# Reshaping a minibinder for arginyl-tRNA synthetase

The target was arginyl-tRNA synthetase from Flavobacteriaceae.

Target sequence, possibly a single domain of the enzyme: MLLNISYNRPAISEKINKTAGKPFTLFERVKLKGSGSPKLQITSSSIEIYNLLILDNNANICNVEMRKNGIIVRFRSLLETYALVIPYFKLNLYKGKAEEYSIYKDHYFIKVKADTPGIHKFFKKIIDYKSDNAPTQIGDL

Starting minibinder: MSYEEIAEEILKFSPEELAEGFKDVFTEEDIAEIKKIVAAEAKKRGKKAGERLRRILFFIENGDEEDYELLLQ

Predicted starting complex, target first:
């Protein structure tokens, strides 16, 4: 689900909470040793996201936030902020080639550079959290 | 959660985790609240525990700037 979140509208906030869950509390974020990523360099993306990113000619930066039921990938285009909101059961996250992670939800994707141990650790935390909170969809017949 | 419970979780951060850095994984708002918690709890706890809380806060704010062996004291 790709949303324009620039205007802080209650209906958009509710849609995000319904899809990815509520934010972690401070206590939960301390237990997780943080729930947000550093700034991530986008190396490639699906067409709809790519078309937004080229409008700005900026550094192609995003960040990722963990929530209880999914993740939120945020990026800017011009003066606006967009979010790709992905529930864990629809999240396909894997390390592709060296120093890169791929984030997929259906036909949407964002690939990011992972050139520090902290970035690898953050994505491993998501992979582990997803695994701990749900079995695979193939196993749930 | 009380300040006391949050401080207990902060004290569980390992030297290895702190040496890797946290400066980009907590928000400015999170860091501000953690500062308040450390200030209050360091005063209540013994000298050793209070100083450890302050050292951990320094690493949270500054990432991997310090030698992690200073956290083992």
């Amino acid at each position: 689900m790709l949303l324009n979140i620039s205007y802080n509208r209650p209906a958009i906030s509710e849609k995000i909470n319904k899809t990815a869950g509520k934010p972690f509390t401070l206590f939960e974020r301390v237990k997780l040793k943080g729930s947000g990523s550093p700034k991530l360099q986008i190396t490639s993306s699906s067409i709809e996201i790519y078309n937004l990113l080229i409008l700005d000619n900026n550094a192609n930066i995003c960040n990722v936030e963990m929530r209880k039921n999914g993740i939120i990938v945020r990026f800017r285009s011009l003066l606006e902020t967009y979010a790709l909101v992905i529930p864990y059961f629809k999240l396909n996250l894997y390390k592709g080639k060296a120093e890169e992670y791929s984030i997929y939800k259906d036909h949407y994707f964002i690939k990011v550079k992972a050139d520090t141990p902290g970035i690898h650790k953050f994505f491993k935390k998501i992979i582990d959290y997803k695994s701990d909170n749900a079995p695979t969809q193939i196993g749930d017949l | 959660m009380s300040y006391e419970e949050i401080a207990e979780e902060i004290l569980k951060f390992s030297p290895e985790e702190l040496a890797e850095g946290f400066k980009d994984v907590f928000t400015e708002e999170d860091i501000a609240e953690i500062k308040k918690i450390v200030a209050a709890e360091a005063k209540k706890r013994g000298k050793k525990a209070g100083e450890r809380l302050r050292r951990i806060l320094f690493f949270i704010e500054n990432g991997d700037e310090e030698d992690y062996e200073l956290l083992l004291q």

All structures and binding outcomes here were predicted by computation, and none was measured.

## The first and third helices

Trial 1 made the change E9W. With it in place, predicted binding was far weaker than for the starting design, which remained the current lead. In the binder's first helix, E9 had rested against target F27 and K31. The variant could not be placed reliably on the target, so its contacts were unknown, but a rigid tryptophan may not have fitted where the slim, flexible glutamate lay.

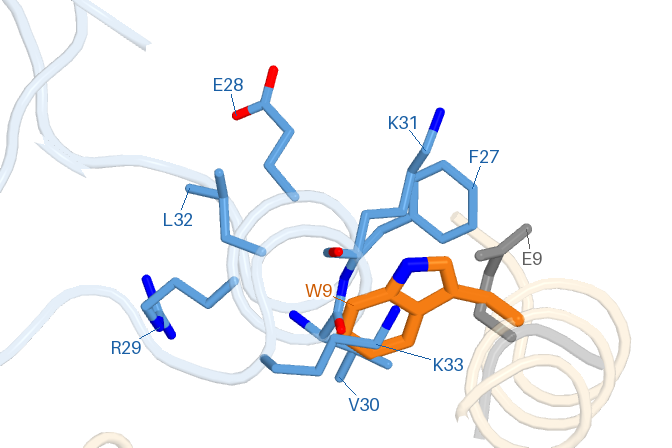
E9W laid onto the earlier pose near target F27, V30 and K31, with the old side chain gray, the new one orange and target residues blue. Dashes in these pictures mark polar contacts in a single prediction; the text follows the consensus of the predictions, so the two can differ.

Carrying D30T, the binder in trial 2 was predicted to bind much like the current lead, and the change was not kept. D30, in the third helix, had touched target L26 and formed a salt bridge with target R29, whereas threonine only grazed them. Binder E33 picked up a salt bridge to R29, which may have made up for the loss.

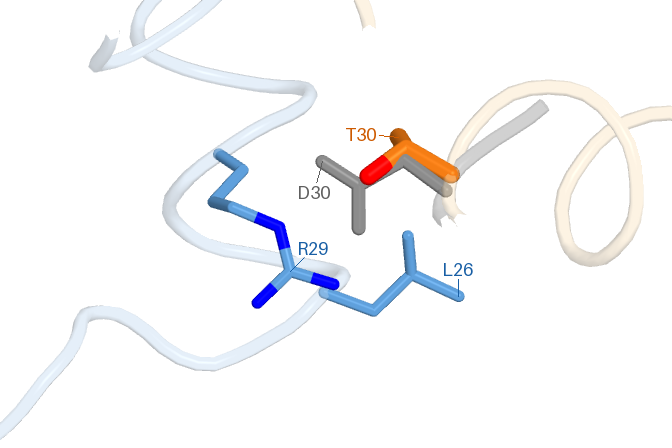
D30T beside target L26 and R29.

Trial 3 combined E5W, E9D and E33F, which were expected to leave the binder far less able to bind. Binder E5 had skimmed target F27, E9 had lain against target F27 and K31, and E33 against target L26. No dependable arrangement emerged to show which change did the harm. Adding aromatic rings near hydrophobic target residues had not paid off in this combination, and it was dropped.

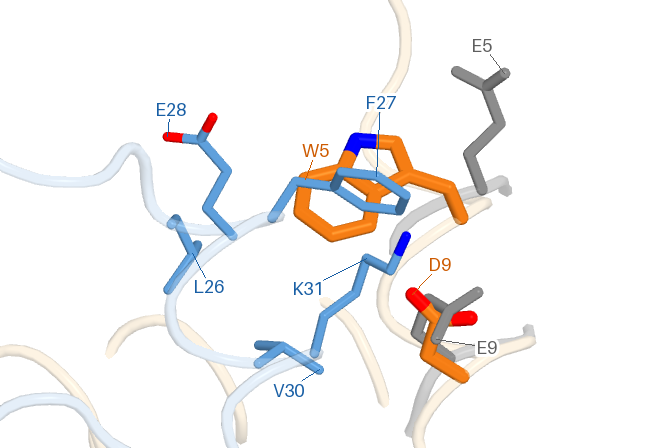
E9D and E5W laid onto the earlier pose near target L26, F27 and K31.

With E5R, F13I and D30N in place in trial 4, computed binding was far weaker, and the current lead stood. The changes reversed a charge near target F27, removed a ring that had met target V30 and K33, and neutralized the partner of target R29. The modelled complex was too uncertain to separate these effects, though trial 2 suggested that losing the charge at binder position 30 was tolerable in itself.

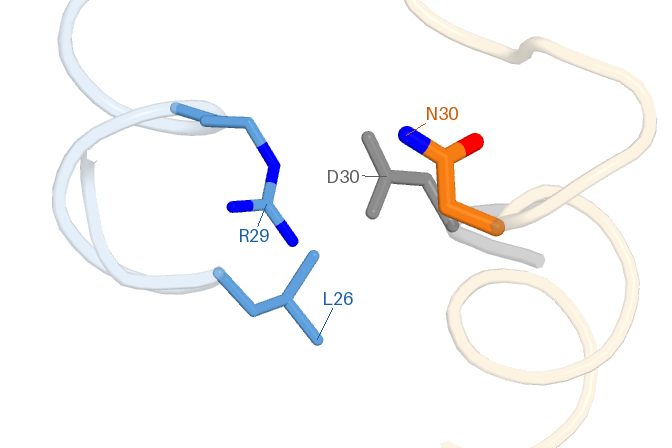
D30N laid onto the earlier pose beside target L26 and R29.

## The second helix and positions beyond it

Carrying D67T, the binder in trial 5 was predicted to bind better and became the current lead. Neither aspartate nor threonine at this fifth-helix position made lasting contact with the target. Elsewhere, binder I10 and I34 gained contact with target V30, while binder F22 lost touch with target K33. The helices may have settled differently, but nothing at position 67 directly explained the gain.

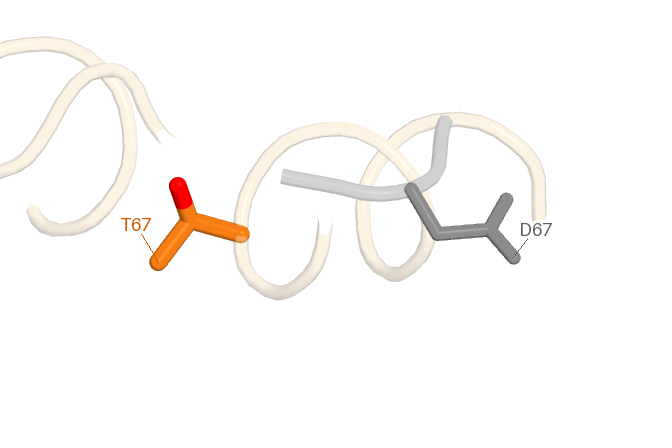
D67T, with the old binder laid onto the new pose and no target residue close enough to draw.

In trial 6, V25F was expected to leave the binder better able to bind, and it was carried forward. The valine, in the second helix, had touched only target G34. Phenylalanine kept that contact and reached target G118 and F122, while its backbone formed hydrogen bonds with the backbone of target S35 and G36. Binder E16 also gained a salt bridge to target K121. Glycines leave room for a ring to approach closely, so the benefit plausibly came from both wider packing and closer pairing with the target's loop.

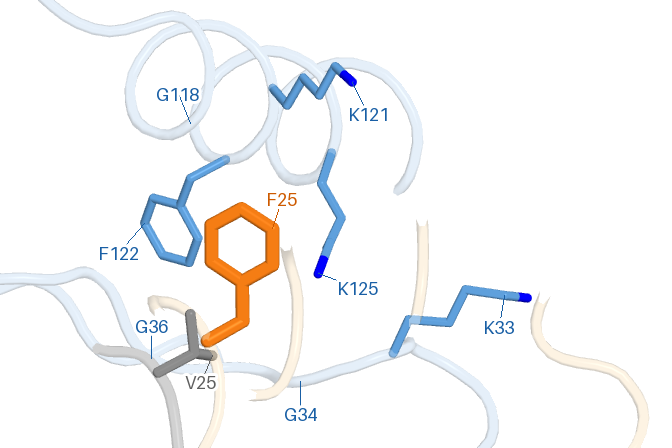
V25F among target G34, G36, G118 and F122.

Trial 7 brought F13M, E20D and D24E. With these in place, modelled binding was stronger, and all three entered the current lead. Binder M13 stayed against target K33 but lacked the old ring's contact with target V30. The shorter D20 preserved the salt bridge to target K121, and the longer E24 still met target P38. Such similar contacts did not account for the improvement, and no single change could be credited.

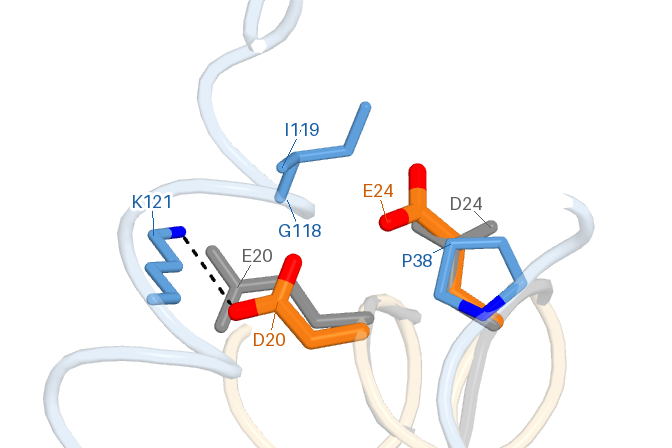
D24E and E20D near target P38, G118 and K121.

Carrying M1S, G21A and F25N, the binder in trial 8 was computed to bind better and took over as the current lead. S1 gave up methionine's contact with target F27, which binder E5 now leaned against. A21 rested on target K33, which glycine had hardly reached. N25 lost the ring's contacts with target P38, G118 and F122, but kept target G34 and the backbone pairing, and added a hydrogen bond to the backbone of target G36. That bond may have helped, as may alanine's preference for helices, but this trial could not divide the credit.

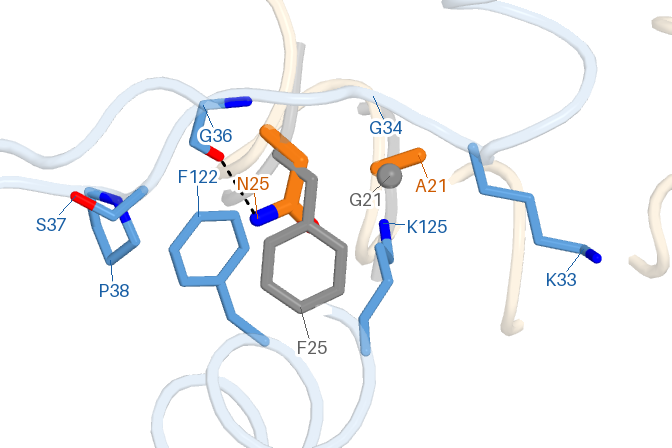
F25N and G21A near target K33, G34, G36 and F122.

Trial 9 tested N25T, which was expected to leave the binder far less able to bind and was not kept. Threonine preserved the backbone pairing with target S35 and G36 and touched target F122, but its additional hydrogen bond went to the backbone of target K33 instead of G36. Binder E24 gained contacts with target T116 and G118, while binder F26 lost target R29. The new contacts did not compensate, suggesting that asparagine's amide suited this loop better than a short, branched side chain.

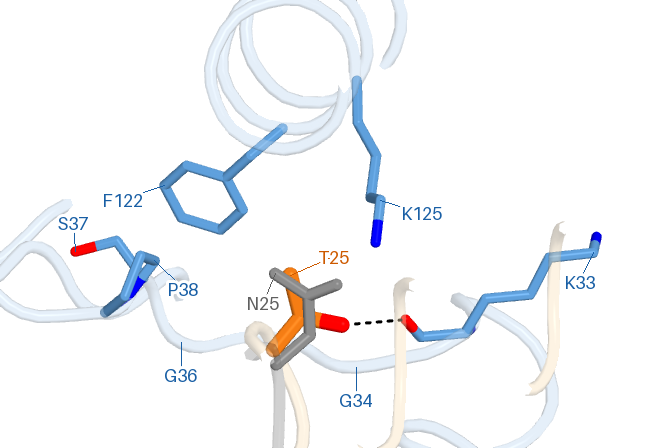
N25T beside target K33, G34, G36 and F122.

## Along the target's helix and adjoining loop

With E9A, A21I and E33Q in place in trial 10, predicted binding was far weaker, so the set was discarded. A9 only brushed target F27 and V30, where glutamate had lain against F27. I21 still met target K33, and Q33 still met target L26, but binder N25 lost its extra hydrogen bond to target G36. Reduced cover of F27 or a bulkier position 21 disturbing the fit against the loop could have contributed.

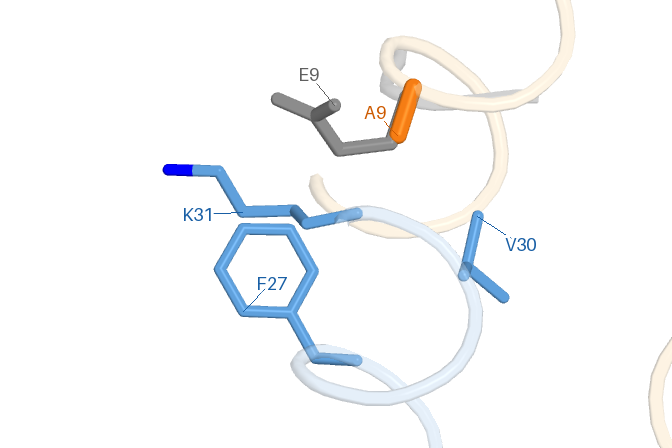
E9A near target F27, V30 and K31.

Carrying I10W, the binder in trial 11 was predicted to bind far worse, and the current lead kept its isoleucine. I10 had made a hydrophobic contact with target V30, while the variant yielded no trustworthy binding position. Tryptophan is also hydrophobic but much larger, so it may have crowded the interface or the binder's own core.

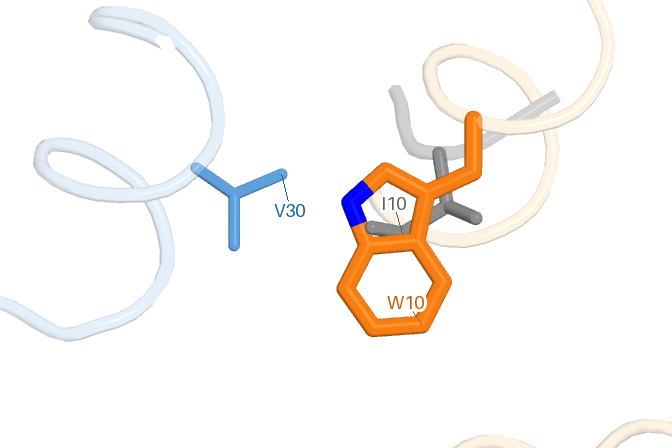
I10W laid onto the earlier pose beside target V30.

Trial 12 grouped E9T, E24K and I37P, which were expected to leave the binder far less able to bind and were dropped. E9 had contacted target F27, E24 had contacted target P38, and I37 had just reached target L26. Where the variant would sit was unclear. Proline might have disrupted the third helix, but the shorter side chain at position 9 and the reversed charge at 24 were also possible causes.

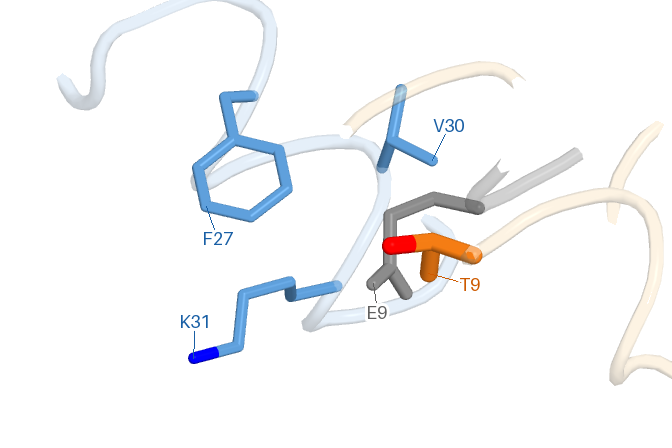
E9T near target F27, V30 and K31.

With N25V in place in trial 13, computed binding was far weaker, and asparagine stayed. Valine, the starting residue here, still touched target G34 but made none of the hydrogen bonds to target S35 and G36. Binder A21 also lost target K33, and binder F26 lost target R29. Valine and threonine both branch close to the backbone, unlike phenylalanine and asparagine, so that shape may have fitted poorly against the loop.

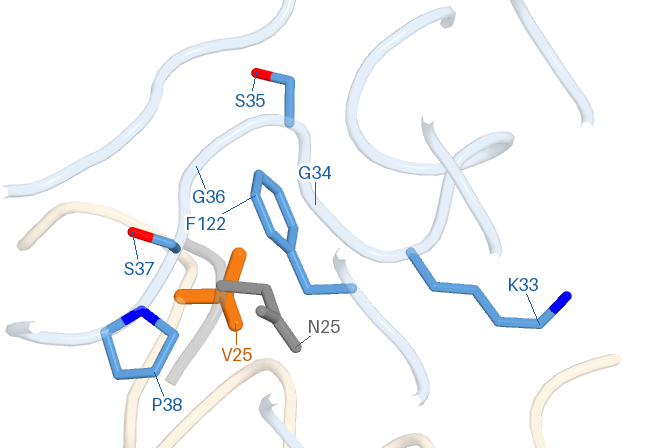
N25V beside target K33, G34, S35 and G36.

Carrying E33M, the binder in trial 14 was modelled as binding about as well as the current lead, which stayed unchanged. Methionine lay against target L26 just as glutamate had. That contact probably depended on the side chain's nonpolar stretch more than on its charge.

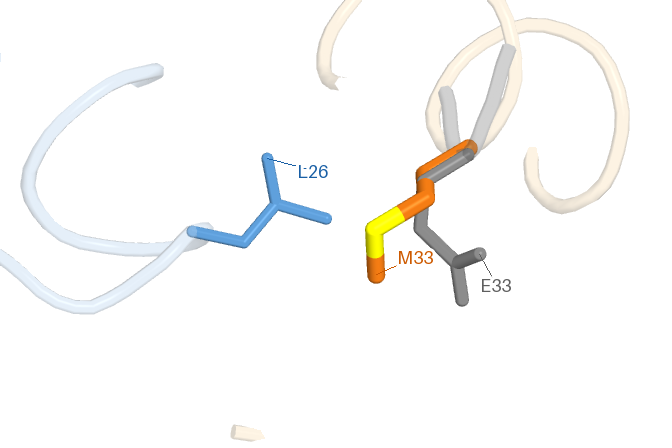
E33M beside target L26.

In trial 15, A21Y was expected to leave the binder far less able to bind, and it was set aside. Alanine's methyl group had sat against target K33, but the tyrosine variant could not be positioned with confidence. A large ring probably needed more room than existed between the binder's second helix and the target's loop.

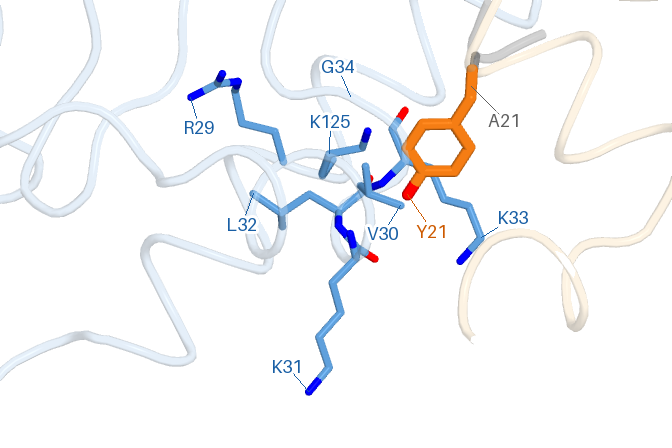
A21Y laid onto the earlier pose near target V30, K33, G34 and K125.

With D30I, E33D and I37N in place in trial 16, predicted binding was far weaker, and none was adopted. All three original residues had faced target L26, I37 only lightly, and D30 had paired with target R29. No reliable complex showed the new contacts. One possibility was that the shorter D33 could not take over the salt bridge as E33 had in trial 2. Another was that a polar residue at position 37 unsettled the binder's fold.

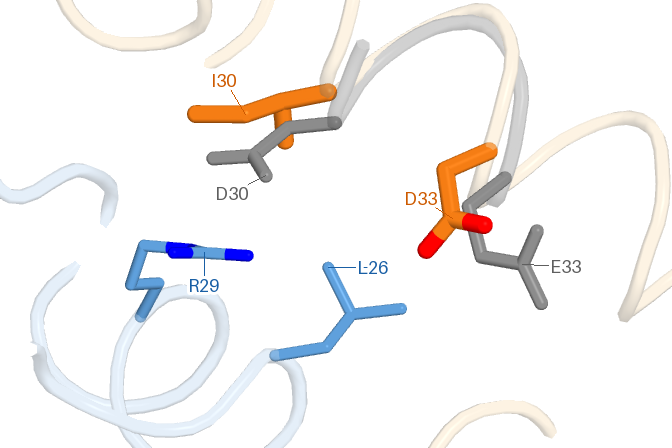
D30I and E33D beside target L26 and R29.

## What the target wants from a binder

The best design overall came from trial 8. It differed from the start by M1S, F13M, E20D, G21A, D24E, V25N and D67T, had a confidently modelled interface, and was predicted to bind far better than the starting design.

Final minibinder: SSYEEIAEEILKMSPEELADAFKENFTEEDIAEIKKIVAAEAKKRGKKAGERLRRILFFIENGDEETYELLLQ

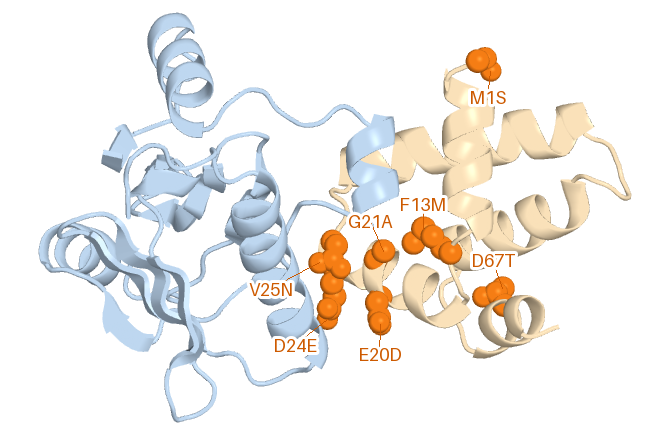
The whole final complex, with the target pale blue, the binder pale orange and side chains that differ from the start as orange spheres.

The predictions favored a binder that covered the target's hydrophobic L26, F27 and V30 with nonpolar residues, here I6, I10, F26 and I34, flanked by the long side chains of E5, E9 and E33. Against the target's G34 to G36 loop, they favored asparagine at binder position 25, hydrogen bonding through both backbone and side chain. A small A21 sat against target K33 alongside binder M13. Acidic residues met the target's positive charges, with binder E17 at K33, E16 and D20 at K121, and D30 at R29, although D30T and E33M were each tolerated alone.

The predictions argued against tryptophan at binder positions 9 and 10, tyrosine at 21, and valine or threonine at 25. Every variant that replaced E9 fared far worse, though only E9W tested that position alone. Overall, they favored moderately sized side chains over the target's hydrophobic patch and a close, hydrogen-bonded fit to its loop.